# Side-chain substitutions in a nanobody against a Desulfurococcus AAA-associated domain

The target is an AAA-associated domain-containing protein from Desulfurococcus sp., and the sequence used may represent a single domain of it.

Target sequence: MDNNTMLIPPEVLPDHVLGLVETVYTLGGKIDPMYIGDVIGENIEVLPHTIDLAEVLGLITYRDGIVTLTETGENIVKSNTKTVVKKLRELASRLQPLKDIVEILKSKGYLEVDEYRNIIMQKYPNNYHKAYQHILIWGAFLRLFKMDEKDSKIIPIDLRSL

The binder is a nanobody of 120 residues. Both chains are numbered sequentially, without an antibody numbering scheme.

Starting design: QVQLQESGGGLVQAGGSLRLSCAASGSDLIIFLVGWYRQAPGKQRELVAHSLSEFKKDYADSVKGRFTISRDNAKNTVYLQMNSLKPEDTAVYYCNADVLTSGGNLSEYWGQGTQVTVSS

Predicted structure:
């Protein structure tokens, strides 16, 4: 089965992923996640979803109760800010709903707000309001898309490298 | 309309410290790719510090170990803690950020600048 259907957890933001990777690196490159929550002060309910996403992105592995940083995760820690955005955008743009949104933008040049709303409601029926905002944050953070000035359309920022 | 406003500049003796603040006007904002730049008289504007998040930051070699960029998301405010200041740090300091509004609009903004003067 193609993992391109992996859905970004609606409660996870880019800062959660970066915080996890940096914390694991700082603590020696492998750590029991029980100790991560206290160090970064993150909501314990979000951390399991952050670990799942980071593993799907290939930044960590979670095995036998231990989170271990991968070579890719270590490269994120050691890269400058602009390179991190490039690397994360390559990894995360393959995940839903970013993948579907980007495909529409490449084909049509825009996505109506009502169409965006429908995509989010379909993917996140029980978390619509959170997901609506958080997927826009992911889109903007990764320089994929944003709302236009009239708040009527989602438009691309820079899709040339995808 | 979003605006970035710097504060905290001023006159300080060499070896001293200052903390610059950059506040974004508005509610329900998310601030990305935050940077501090500086421009001394007769020179081009140069990057001082750049932050992708609290966990990913870059600094110019001339300020590494002395300056720290940080932010308080609850206040939509970005900081530059400047320690061990030198006369060479004298410049107008500008903050720069991408700002995402609750409506989904993302734009790049610059502050008006705040003067930092370091006396020997």
């Amino acid at each position: 089965m193609d993992n391109n259907t992996m859905l970004i957890p609606p409660e996870v933001l880019p800062d959660h992923v970066l915080g996890l990777v940096e914390t694991v690196y700082t603590l020696g490159g492998k750590i029991d996640p029980m100790y991560i929550g206290d160090v970064i002060g993150e909501n314990i309910e979000v951390l399991p979803h952050t670990i799942d996403l980071a593993e799907v992105l290939g930044l960590i592995t979670y095995r036998d109760g231990i989170v271990t940083l991968t070579e890719t995760g270590e490269n994120i820690v050691k890269s400058n800010t602009k390179t991190v955005v490039k690397k994360l955008r390559e990894l995360a743009s393959r995940l839903q709903p970013l993948k579907d949104i980007v495909e529409i933008l490449k084909s049509k040049g825009y996505l109506e707000v009502d169409e965006y709303r429908n995509i989010i409601m379909q993917k996140y029926p029980n978390n619509y309001h959170k997901a609506y905002q958080h997927i826009l944050i992911w889109g903007a953070f990764l320089r994929l898309f944003k709302m236009d000035e009239k708040d009527s359309k989602i438009i691309p920022i820079d899709l040339r490298s995808l | 309309q979003v605006q970035l406003q710097e504060s905290g500049g001023g006159l300080v003796q060499a070896g001293g410290s200052l903390r610059l603040s950059c506040a974004a006007s508005g509610s329900d904002l998310i601030i990305f790719l935050v940077g501090w730049y500086r421009q001394a008289p007769g020179k081009q504007r140069e990057l001082v510090a750049h932050s992708l998040s609290e966990f990913k930051k870059d600094y110019a070699d001339s300020v590494k170990g002395r300056f720290t960029i940080s932010r308080d998301n609850a206040k939509n405010t970005v900081y530059l803690q400047m320690n061990s200041l030198k006369p060479e740090d004298t410049a107008v300091y500008y903050c720069n950020a991408d700002v995402l509004t609750s409506g989904g609009n993302l734009s790049e903004y610059w502050g008006q600048g705040t003067q930092v003067t370091v006396s020997s």

The site is largely helical. Target residues L18, V84, V85, I137, A140 and F141 provide a hydrophobic surface, with polar and charged residues such as E22, N80, T81 and R143 nearby. The site also includes a strand and loop running from K146 to D151.

All structures and effects described here come from computation, not from measurement. Each mutant is made from the running best, initially the starting design, and compared with it. Substitutions always refer to the binder.

## D58N and D98Y

Should D58N and D98Y be adopted, the target is predicted to be held far more weakly. In the starting design, D58 of CDR2 lies against target N80 and T81 and hydrogen-bonds to the side chain and backbone of T81. D98 of CDR3 forms a salt bridge with target R143. The mutant cannot be placed reliably on the target, so its contacts are unknown. Removing both negative charges plausibly undermines these polar anchors, but the two effects cannot be separated.

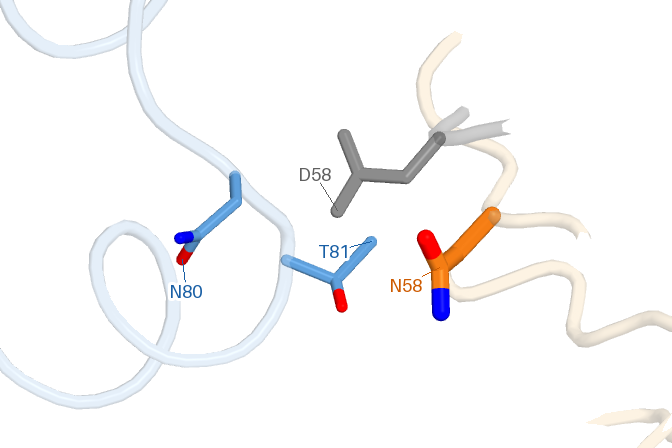
D58N beside target N80 and T81, with the old side chain gray, the new one orange and target residues blue. These views use one predicted model apiece and draw its polar contacts as dashes; the text goes by what most predictions agree on, which may be fewer bonds.

## I30F and F55P

I30F with F55P yields a binder that is expected to grip the target about as firmly as the running best. In CDR1, F30 rests on target I137 as the isoleucine does. In CDR2, P55 keeps the phenylalanine's contacts with target G19 and E22 and adds L18. Binder N105 also gains hydrogen bonds to the backbone of target M147 and D148. Both positions remain nonpolar, which may explain the tolerance. The starting design stays the running best.

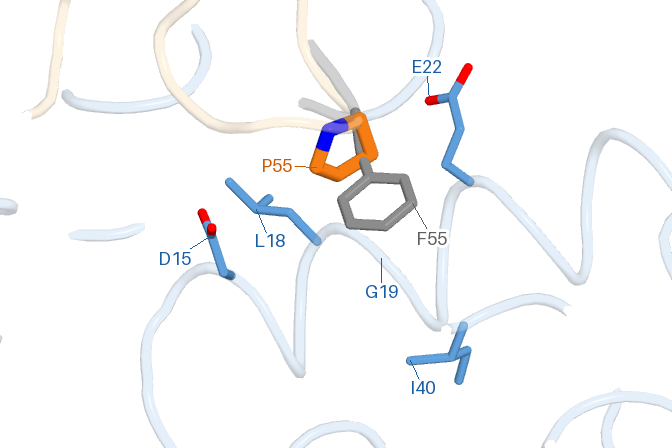
F55P with target D15, L18, G19, E22 and I40.

## G104T

The binder with G104T is predicted to underperform the running best. G104 of CDR3 only grazes target L136 and M147, and threonine adds no more than a marginal approach to D151. These contacts do not explain the loss, although the loop may need a backbone conformation that glycine adopts more easily.

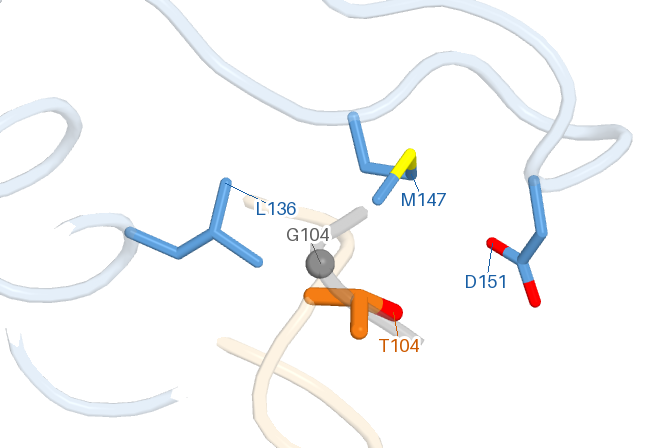
G104T with target L136, M147 and D151.

## S51Y

The likely effect of S51Y is that binding gets neither stronger nor weaker. Neither serine nor tyrosine at this CDR2 position makes lasting contact with the target, so the added ring apparently has nothing to contribute. The serine is retained.

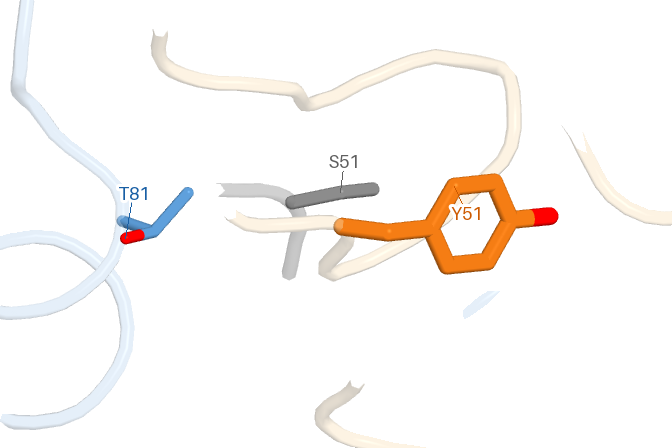
S51Y with target T81.

## S53D and L106I

Should S53D and L106I be adopted, the modelled hold on the target becomes far weaker. S53 of CDR2 lies against target D15, and L106 of CDR3 against target A140 and K146. No dependable binding arrangement emerges for the mutant. An aspartate beside D15 could cause repulsion, and isoleucine's branching near the backbone could disturb CDR3, but neither cause is isolated.

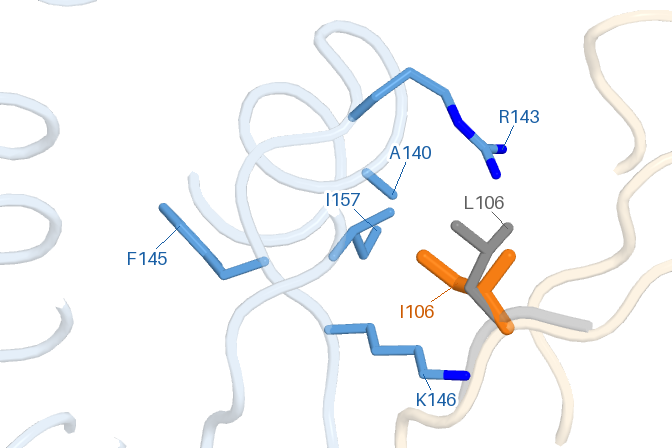
L106I, laid onto the earlier design's pose, with target A140, R143, F145, K146 and I157.

## V34A

V34A yields a binder that is predicted to grip the target more firmly, and it becomes the running best. Neither residue at this CDR1 position consistently touches the target. Elsewhere, binder N105 gains hydrogen bonds to the backbone of target M147 and D148, suggesting that the smaller side chain lets CDR3 settle differently. The same bonds appear in the I30F and F55P mutant without a net benefit, so they may not be the whole explanation.

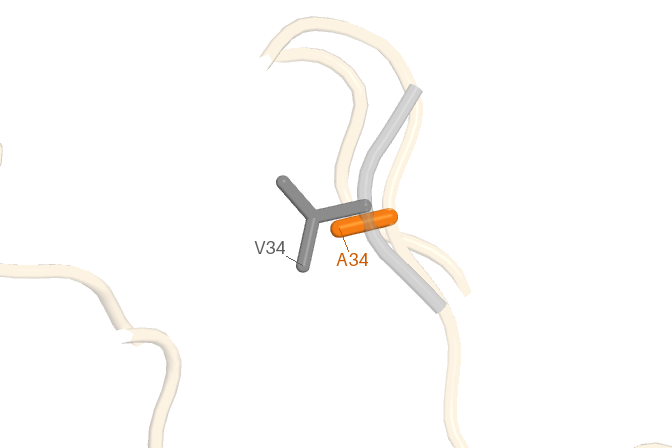
V34A, with no target residue close enough to be drawn.

## F32L and L52F

The binder with F32L and L52F is expected to roughly match the running best. F32 of CDR1 covers target I137, A140 and F141, whereas leucine reaches only A140. In CDR2, F52 occupies the same hydrophobic patch as L52, touching target L18, T81, V84, V85 and F141. The exchange preserves nonpolar character at both positions, which probably suits this surface. Neither substitution is carried forward.

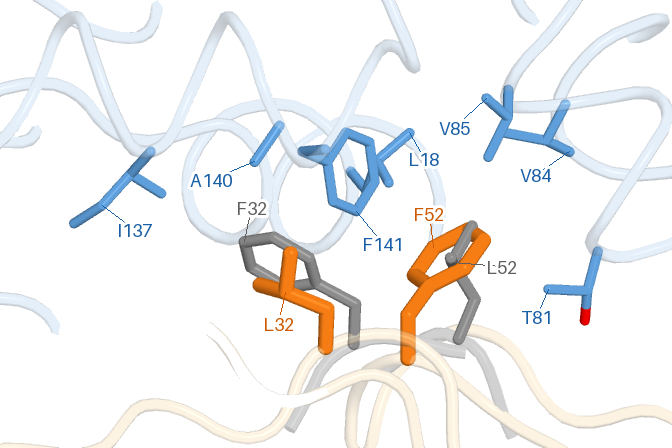
L52F and F32L with target L18, T81, V84, V85, I137, A140 and F141.

## F55R

The likely effect of F55R is that binding gets much weaker. In the running best, F55 lies across target D15, G19 and E22. Arginine keeps contact with E22 and hydrogen-bonds to the backbone of target V39, but leaves D15 and G19. Despite the acidic neighbours, a flexible, charged side chain seems a poor replacement for a ring covering the helix surface at G19.

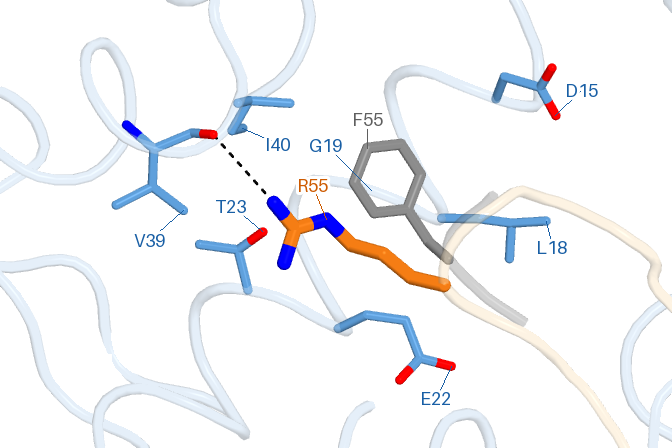
F55R with target D15, L18, G19, E22, T23, V39 and I40.

## L106F

Should L106F be adopted, the target is predicted to be held more tightly. Phenylalanine keeps the leucine's contacts with target A140 and K146 and extends to R143 and I157, while its backbone hydrogen-bonds to K146. The broader ring appears to fill a space lined by nonpolar groups and the aliphatic portions of the basic side chains. L106F joins V34A in the running best.

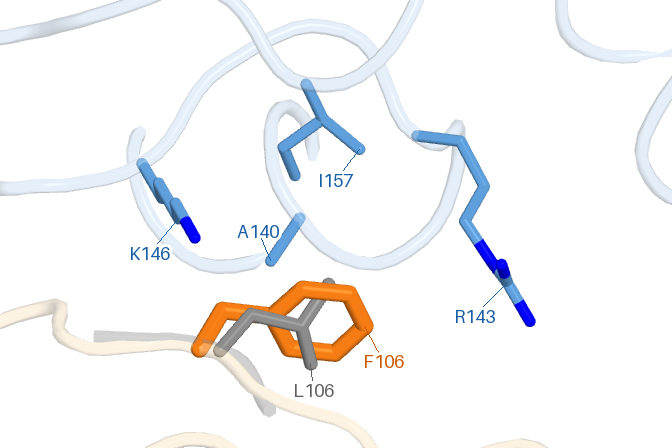
L106F with target A140, R143, K146 and I157.

## L33I

L33I yields a binder whose computed grip on the target is far less firm. L33 of CDR1 sits against target T81 and K82, whereas isoleucine only skims these residues and R143. Binder K56 loses its salt bridge with target E22, and new contacts from binder S53 and F55 to target D15 do not compensate. Moving the branch point toward the backbone seemingly loosens the local fit and shifts CDR2.

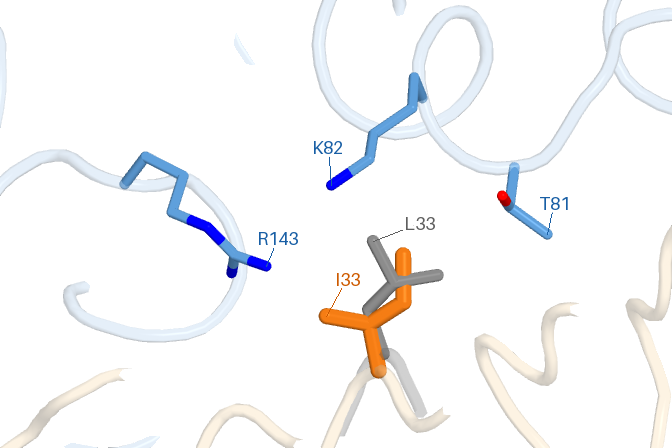
L33I with target T81, K82 and R143.

## L52M

The binder with L52M is expected to underperform the running best. Methionine touches the same target residues as leucine, namely L18, T81, V84, V85 and F141, so the contacts alone do not account for the result. Since phenylalanine is tolerated here alongside F32L, the patch may prefer a branched or ring-shaped group to a flexible chain.

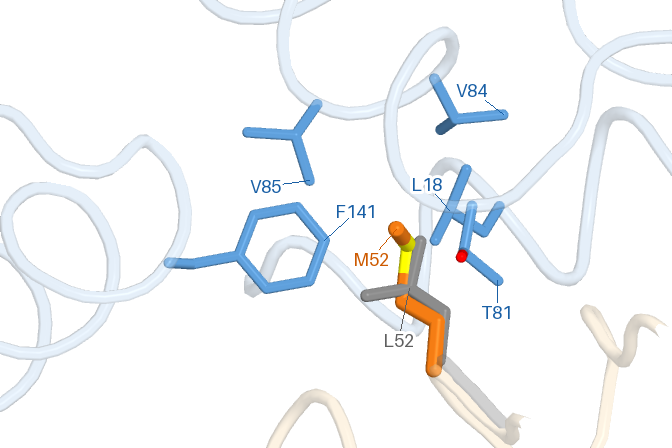
L52M with target L18, T81, V84, V85 and F141.

## D58F

The likely effect of D58F is that binding gets weaker. Phenylalanine still touches target N80 but loses the aspartate's packing and hydrogen bonds with T81. Binder K56 gains a hydrogen bond to the backbone of target I76, which does not offset the loss. This single substitution supports the inference that aspartate anchors CDR2 at T81.

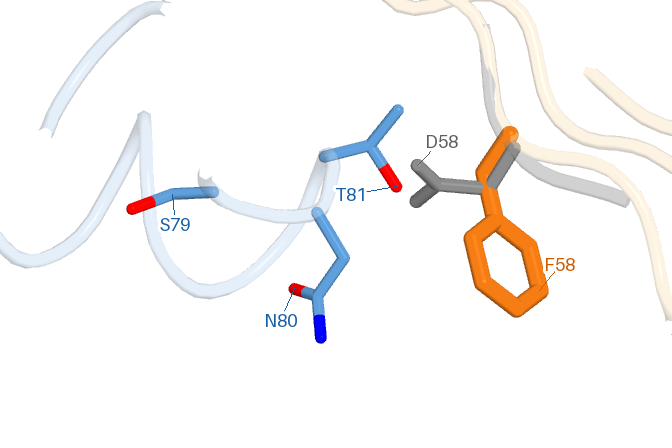
D58F with target S79, N80 and T81.

## G103S and N105Q

Should G103S and N105Q be adopted, a tighter hold on the target is predicted, and both enter the running best. G103 of CDR3 only brushes target L136, M147 and D151, whereas serine hydrogen-bonds to D151. N105 bonds to the backbone of target M147 and D148. The longer glutamine lies along M147, D148 and E149, and bonds to the backbone of D148 and E149 as well as to D151. Neutral hydrogen-bond donors seem well suited to this acidic loop, although the gain cannot be assigned to either substitution alone.

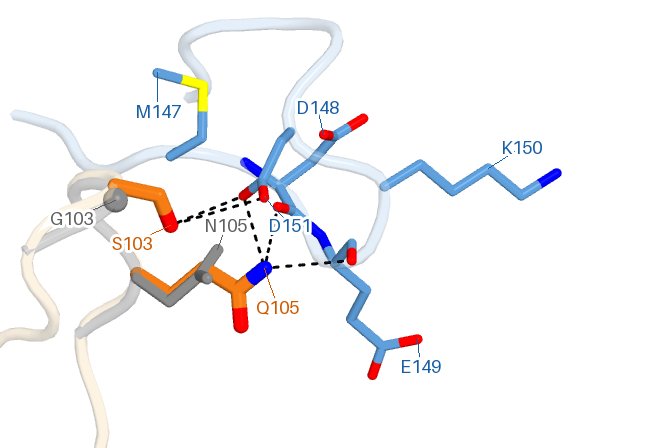
N105Q and G103S with target M147, D148, E149, K150 and D151.

## F55Y

F55Y yields a binder that is modelled to grip the target about as firmly as the running best. F55 now touches target G19, E22 and I40, and tyrosine keeps G19 and E22. Binder H50 loses its packing against target K82. Phenylalanine, tyrosine and proline all cover G19 while arginine does not, which suggests that this coverage matters. The phenylalanine is retained.

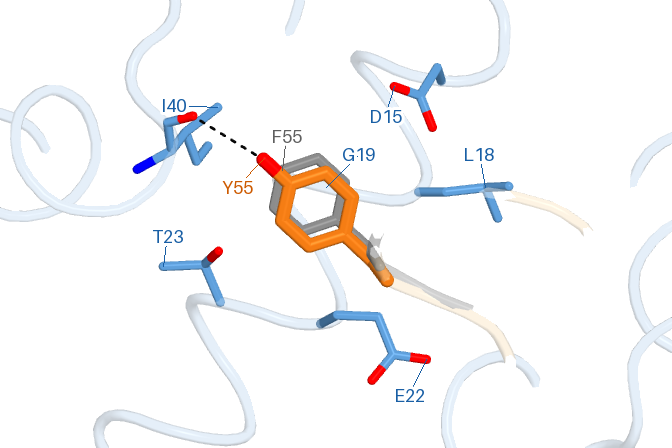
F55Y with target D15, L18, G19, E22, T23 and I40.

## F32L

The binder with F32L alone is predicted to roughly match the running best. Leucine keeps target A140 and F141 but no longer reaches I137. Binder S102 gains a backbone hydrogen bond to target Q133, while binder L33 loses contact with target T81 and binder H50 with target K82. As in the earlier pairing with L52F, an aromatic ring seems dispensable at position 32. The running best is unchanged.

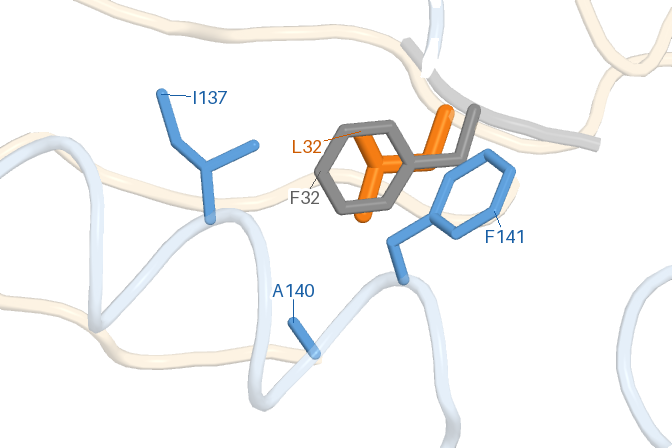
F32L with target I137, A140 and F141.

## The design with V34A, G103S, N105Q and L106F

The best design overall carries these four substitutions. It is predicted to bind far better than the starting design, and its interface is modelled with confidence.

Final design: QVQLQESGGGLVQAGGSLRLSCAASGSDLIIFLAGWYRQAPGKQRELVAHSLSEFKKDYADSVKGRFTISRDNAKNTVYLQMNSLKPEDTAVYYCNADVLTSSGQFSEYWGQGTQVTVSS

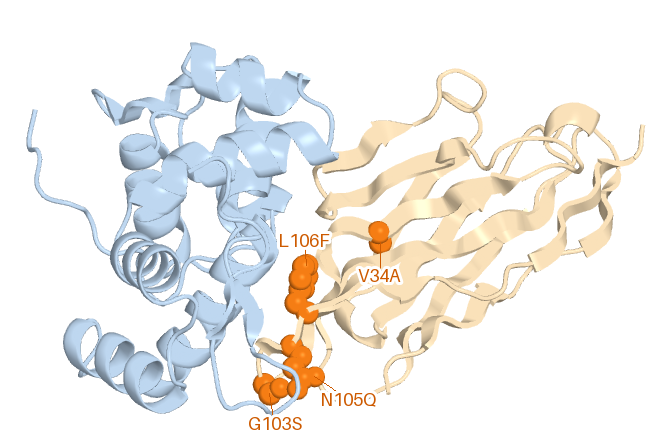
The final complex, with the target pale blue, the binder pale orange and the side chains that differ from the start as orange spheres.

For the hydrophobic surface of this target, the predictions favor nonpolar binder side chains. Leucine at 52 covers target L18, V84, V85 and F141, while I30, F32 and L100 meet the helix around target I137 and A140. Positions 30 and 32 tolerate some change in size. Shape appears to matter more at 33, where leucine fits against target T81 and K82, and at 106, where phenylalanine reaches R143 and I157. Position 55 suits an uncharged ring over target G19.

Around this surface, the favored design keeps binder D58 and H50 bonded to target T81, K56 paired with target E22, and D98 paired with target R143. Serine at 103 and glutamine at 105 together engage the acidic loop, with glycine between them. Away from the contact surface, alanine is preferred to valine at 34.

The predictions argue against isoleucine at 33, methionine at 52, arginine at 55, phenylalanine at 58 and threonine at 104. They also disfavor D58N with D98Y and S53D with L106I, each tested only as a pair.